The target is a bacterial aspartyl protease family protein.

Target sequence: MSVTIEQNAGKALVAQGKAVPPPQVGFALIDTGASNSCIDEQAAQKLGLPVIDQGFMLSATHEKVACNIYPVLITTPIMNFNVPRAMGASLAAHGLVAIVGRDVLQRCNFFYNGLTGEFTLSV

Starting binder sequence: NRYILRVREIDDDDDDDDDDVTFLFEAEHIVIKDDGSVKKWTDIYKAKFKKSDAALRRLAVPVVVSAAQ

This is the structural model for those sequences.
């Protein structure tokens, strides 16, 4: 599989989204432990997303951490997911642009085979 | 219609670096057209990561993030 195929797939994803501001391309973690999906704070700022609310998430030390709430569209290889209340988080240091939580996963079948490390996401 | 994303780790024969890992993403599309016929296709993506990143990246999918519709 070559770089050319990966570039063509990226173009198809962007065209599907029809985004006018520069879209933010990257990887999203599928996280069944997250009630709400998250977006990287820098990506949200680059997209010019409005802050529509304030929320809280628990830190690793169980301390509440304030976060902005952003309306985002997450385009995956199989379909687009509208996430009207994504939580802003610092994800870039982990190599992520987003976290896909149960607000999205509740609309999907998700299968994870821990023996092989393979997973399937379907709608 | 049916849409399935499958992800697995593969052994990429042209991998020159022992600390790399390659994931294969297959996005299968099954679309029933207006005339009742079925169109099927699969988009294939590869991503290569360092093994130090692989634990986090095992449940990662490529995405485009944009403003809500």
């Amino acid at each position: 599989m070559s770089v050319t195929i990966e570039q063509n797939a990226g173009k198809a994803l962007v065209a599907q989204g029809k985004a006018v501001p520069p879209p933010q391309v990257g990887f999203a973690l599928i996280d069944t432990g997250a009630s709400n999906s998250c977006i990287d704070e820098q990506a949200a700022q680059k997209l010019g997303l409005p802050v529509i609310d304030q929320g809280f998430m628990l830190s690793a030390t169980h301390e509440k951490v304030a976060c902005n709430i952003y309306p985002v569209l997450i385009t995956t290889p199989i379909m687009n997911f509208n996430v009207p209340r994504a939580m802003g988080a610092s994800l870039a240091a982990h190599g992520l642009v987003a976290i896909v939580g149960r607000d999205v996963l509740q609309r999907c079948n998700f299968f994870y085979n821990g023996l092989t490390g393979e997973f399937t996401l379907s709608v | 219609n049916r849409y399935i994303l499958r992800v697995r780790e593969i052994d990429d024969d042209d991998d020159d670096d022992d600390d790399d890992v390659t994931f294969l993403f297959e996005a299968e599309h099954i679309v029933i057209k207006d005339d009742g016929s079925v169109k099927k296709w699969t988009d294939i993506y590869k991503a290569k990561f360092k093994k130090s990143d692989a634990a986090l990246r095992r449940l990662a999918v490529p995405v485009v993030v944009s403003a809500a519709q």

Every structure and outcome described here comes from computational prediction, and none from a binding measurement.

## Variant 1: positions 47 and 60

A47->V + A60->L enlarges two binder alanines on separate strands, both resting against the target's F27. The pair is predicted to bind better than the starting design and becomes the parent. V47 stays on F27, while L60 reaches the target's L29. Larger hydrophobic side chains probably cover this surface more fully, though neither change can be credited alone.

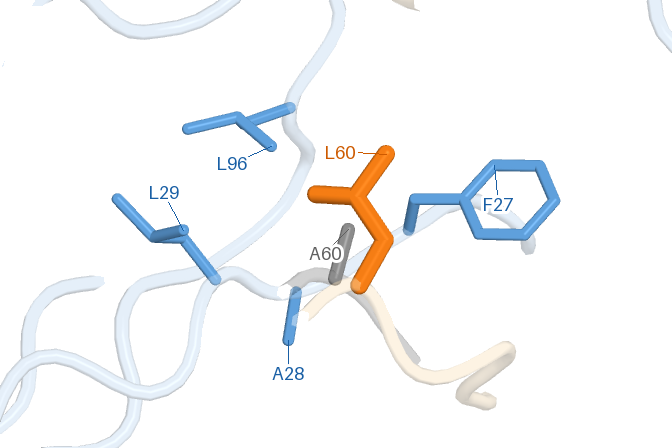
A60->L beside target F27, A28, L29 and L96, with the old side chain gray, the new one orange and target residues blue. Here and below, any dashes link polar atoms that lie close in one sampled model; the text follows the consensus of the predictions, so the two can differ.

## Variant 2: position 68

A68->K alters a binder loop residue that makes a backbone hydrogen bond with the target's P71 and lies against P71 and V72. The change is predicted to be neutral, so the parent stays. Lysine touches target P71 and N82 but gives up the hydrogen bond and V72, apparently an even trade.

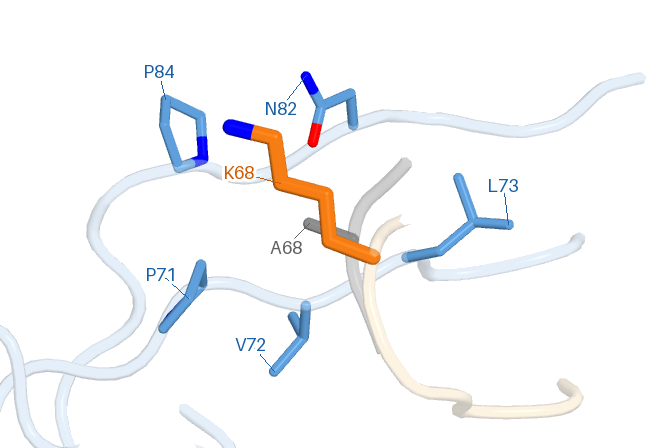
A68->K near target P71, V72, L73, N82 and P84.

## Variant 3: position 3

In the binder's first strand, Y3->R replaces a tyrosine that contacts target I78 and V123 and pairs with the V123 backbone. Predicted affinity is higher, and this becomes the parent. Arginine keeps all those contacts, plausibly through its long aliphatic stem. The binder's H29 now touches target I78 and hydrogen-bonds to the P77 backbone, so the benefit may be indirect.

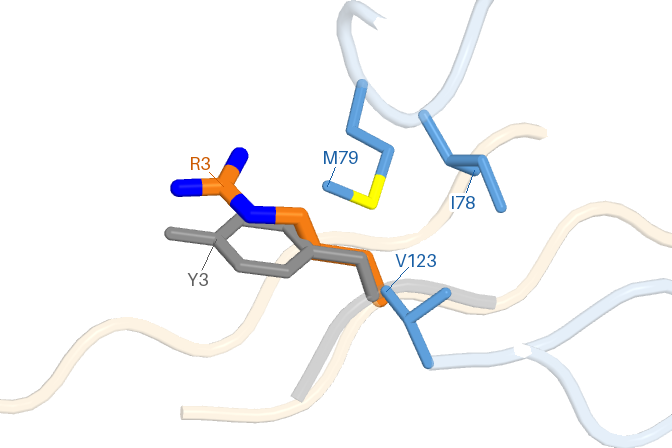
Y3->R with target I78, M79 and V123.

## Variant 4: positions 27 and 45

A27->Y + Y45->P changes two binder strand residues that both lean on the target's P77. The variant scores level with the parent and is not kept. Both positions leave P77: Y27 only grazes target F27, and P45 grazes S2. The binder's H29 settles against P77, which may compensate.

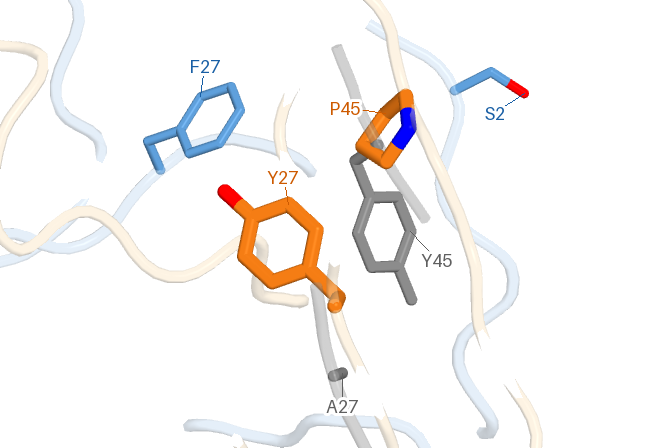
A27->Y + Y45->P near target S2 and F27, with the old binder overlaid on the new pose.

## Variant 5: position 66

S66->A removes a hydroxyl from the binder's fourth strand, where the backbone pairs with target L73. Predicted binding is essentially unchanged, and the parent stands. Alanine keeps the pairing, suggesting that the main chain does the work here.

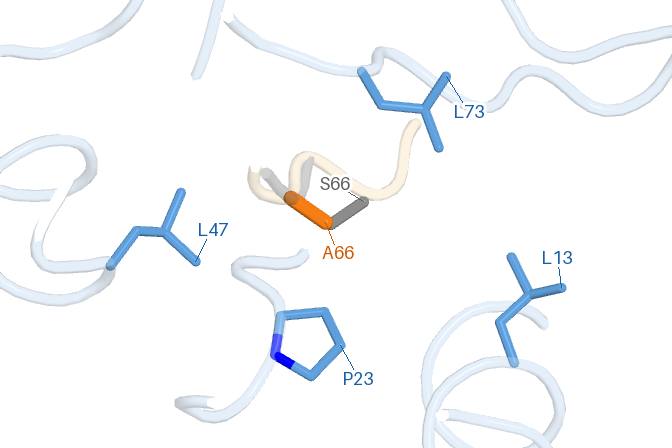
S66->A among target L13, P23, L47 and L73.

## Variant 6: position 62

P62->A replaces a proline in the same strand that sits against the target's F27. The modelled interface deteriorates sharply, and proline is retained. Alanine still touches F27, but farther along the binder, A68 and Q69 lose hydrogen bonds to target P71 and N82. Each bond is also lost in a neutral variant, so they explain little. Proline's ring may fit the aromatic face better or fix a useful backbone shape.

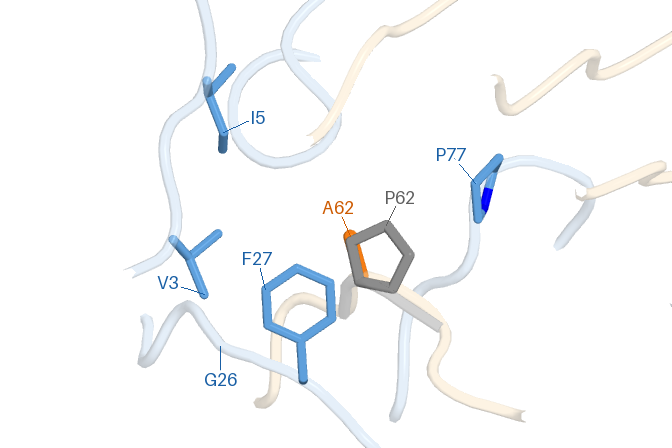
P62->A with target V3, I5, G26, F27 and P77.

## Variant 7: positions 3 and 5

R3->Y + L5->I restores the binder's original tyrosine against target I78 and V123, and swaps a leucine that touches P77 and I78 and pairs with the L121 backbone. This scores far below the parent and is dropped. No reliable pose emerges, so new contacts cannot be read. Because variant 1 docks with Y3, suspicion falls on isoleucine, whose branch close to the backbone may fit poorly.

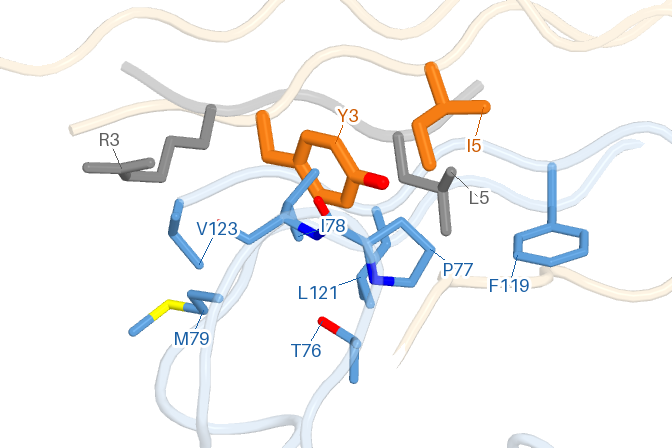
R3->Y + L5->I overlaid on the earlier pose, near target T76, P77, I78, F119, L121 and V123.

## Variant 8: position 67

A67->G strips the methyl group from a binder strand residue that only brushes target L49, P71, V72 and L73. The predicted effect is neutral, leaving the parent in place. Glycine makes the same glancing contacts, so the methyl seems to contribute little.

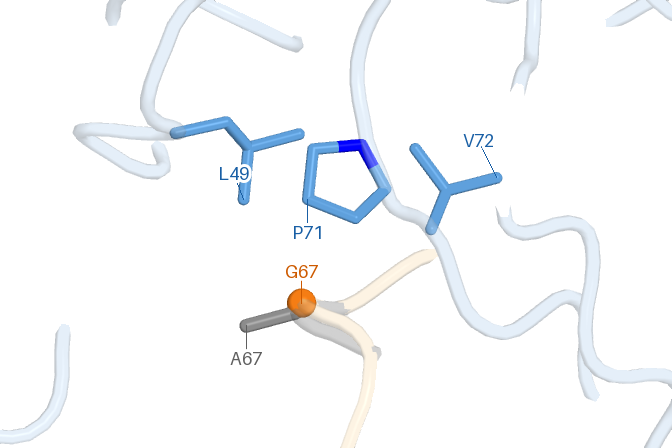
A67->G beside target L49, P71 and V72.

## Variant 9: position 57

R57->L substitutes a binder loop arginine that lies just within reach of target H94 and G95. The variant is predicted to bind worse and is set aside. Leucine finds no lasting contact. Losing such faint contacts hardly explains the decline; a charged side chain may simply suit this spot better than a greasy one.

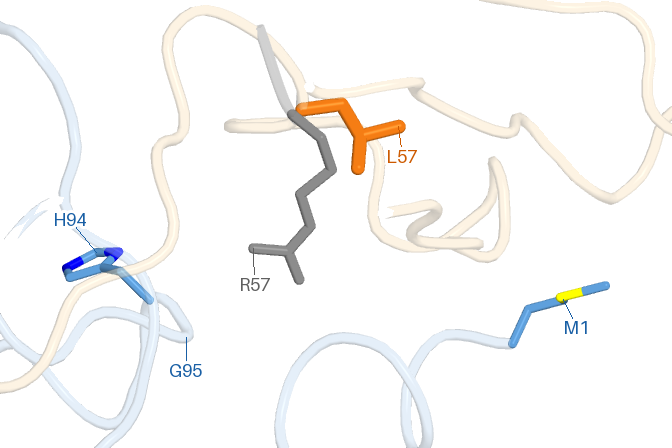
R57->L near target M1, H94 and G95.

## Variant 10: position 6

R6->E reverses a charge in the binder's first strand, at a residue that lightly touches target F119 and T120. Predicted affinity is much lower, so arginine stays. The model cannot place the binder with confidence. Repulsion from the target's nearby E118, or from the binder's own acidic stretch, is a possible cause.

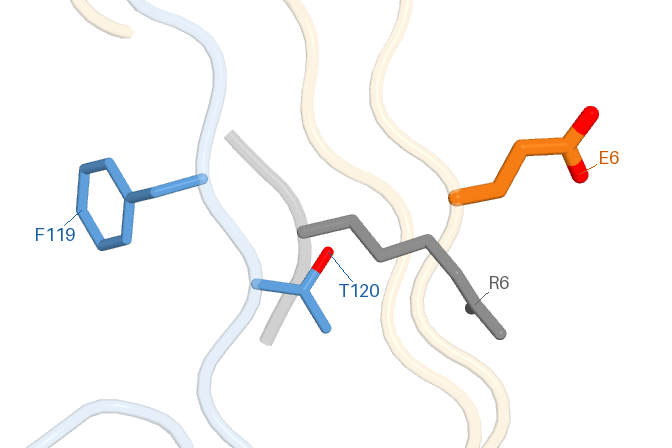
R6->E overlaid on the earlier pose, beside target F119 and T120.

## Variant 11: position 53

D53->Y changes a binder loop aspartate with no stable target contact. The modelled interface improves, making this the new parent. Tyrosine lies against the target's H94, and the binder's Y45 gains a contact with F27. An aromatic ring can probably offer histidine a packing surface that the short aspartate cannot.

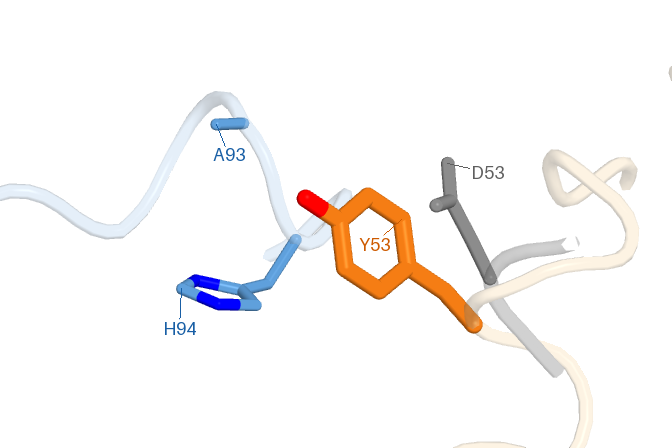
D53->Y near target A93 and H94, with the old binder overlaid on the new pose.

## Variant 12: position 57

R57->Y replaces the loop arginine, which in this parent has no persistent target contact. The change is predicted to be deleterious and is not carried forward. Tyrosine finds no partner either, and the binder's neighbouring R58 loses its contact with target G117. As with leucine, removing the charge may unsettle the loop.

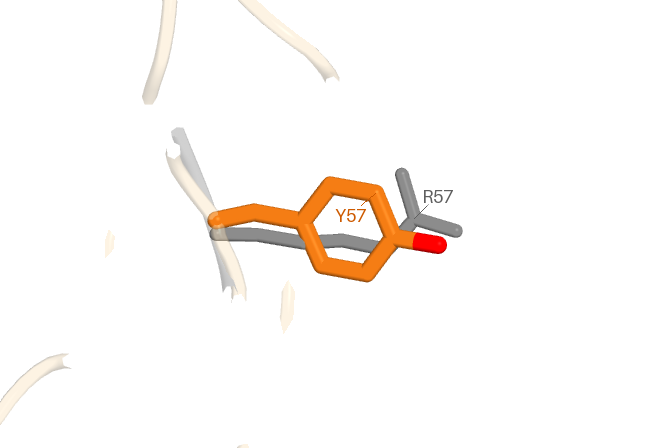
R57->Y, with no target residue close enough to be drawn.

## Variant 13: position 64

In the binder's fourth strand, V64->S replaces a valine that touches target P23 and pairs with the T75 backbone. This scores above the parent and takes its place. Serine gives up P23 but keeps the pairing, and its backbone makes an additional hydrogen bond to T75. The binder's R58 also gains a bond to the target's G114 backbone. A smaller side chain may let the strand seat more closely.

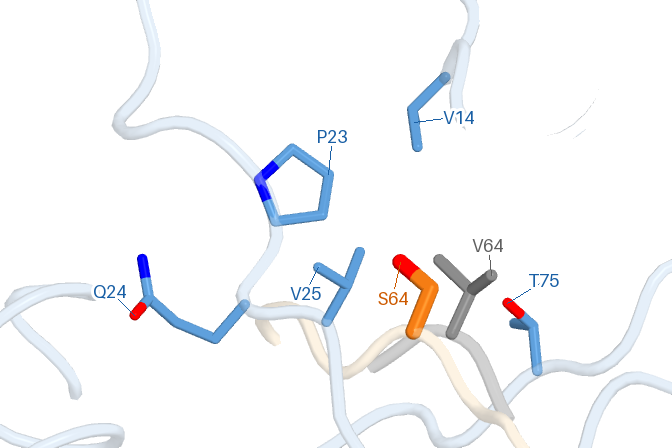
V64->S among target V14, P23, Q24, V25 and T75.

## Variant 14: position 59

L59->W enlarges a binder loop residue that pairs with the target's I30 backbone and nestles against F110, Y112 and F119. It is predicted to bind worse, so leucine remains. Tryptophan keeps those contacts and adds packing on I30, but the binder's R3, H29 and V31 lose contacts with target P77 and I78. The bulky ring may shift the binder, a reminder that extra local contact need not help overall.

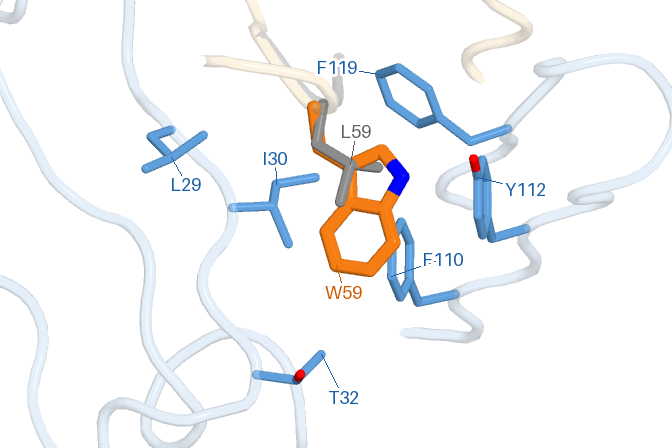
L59->W with target L29, I30, T32, F110, Y112 and F119.

## Variant 15: positions 56 and 64

L56->R + S64->V changes a binder loop leucine that has no lasting target contact and reverts the serine bonded to target T75. The modelled interface deteriorates greatly, and the parent is kept. R56 finds no partner, while V64 regains target P23 and loses the additional T75 bond. Variant 13 suggests the reversion accounts for part of the decline, but R56 is never tried alone.

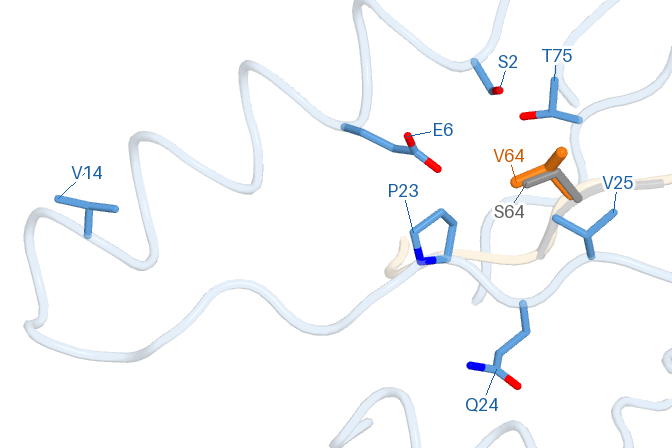
S64->V with target V14, P23, Q24, V25 and T75.

## Variant 16: position 57

R57->Y is tried on the parent carrying S64, where the arginine again has no stable target contact. Predicted affinity is far lower, and the change is discarded. Tyrosine remains unengaged, while distant contacts around target P77 and I78 rearrange. The contacts give no clear explanation, although every substitution tried here removes a positive charge and scores below its parent.

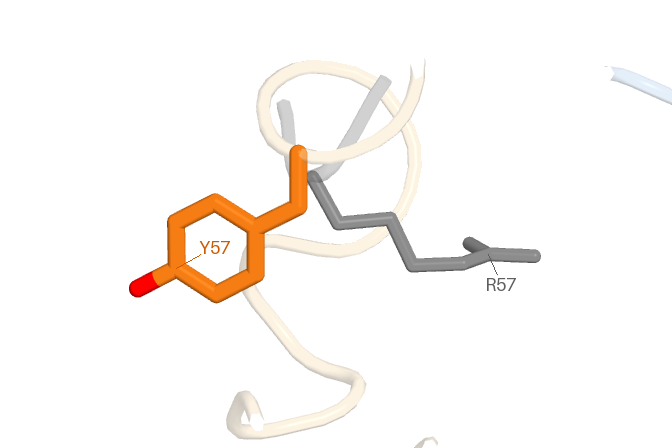
R57->Y, with no target residue near enough to show.

## The resulting design

Variant 13 is the best overall, carrying Y3->R + A47->V + D53->Y + A60->L + V64->S. It is predicted to bind far better than the starting design, with a confidently modelled interface.

Final binder sequence: NRRILRVREIDDDDDDDDDDVTFLFEAEHIVIKDDGSVKKWTDIYKVKFKKSYAALRRLLVPVSVSAAQ

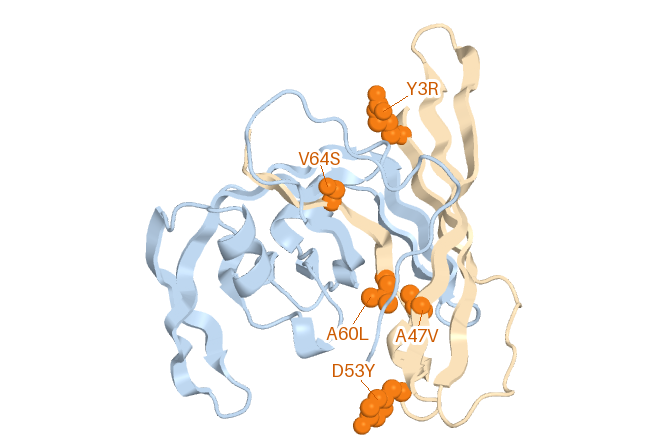
The final complex, with the target pale blue, the binder pale orange and side chains that differ from the start as orange spheres.

## What the target wants

The predictions favor a binder that pairs its backbone with the target's strands. Binder residues 2 to 7 run along target F119 to V123, while residues 59 to 68 bond with I30, A28, G26 and Q24 on one side and T75, L73 and P71 on the other.

Hydrophobic side chains complete the modelled interface. Binder V63 and V65 contact target A28, I74, I39, V72 and V97, and L59 fits against F110, Y112 and F119. Binder Y45, V47 and P62 cover target F27, L60 meets L29, and R3, H29, V31 and W41 gather around I78.

On the binder, the predictions favor arginine at 3, 6 and 57, proline at 62, a small serine at 64 and tyrosine at 53, although its H94 contact is not evident in the final model. Positions 66 to 68 tolerate the changes tried. The predictions argue against tryptophan at 59, alanine at 62, glutamate at 6, leucine or tyrosine at 57 and, less certainly, isoleucine at 5.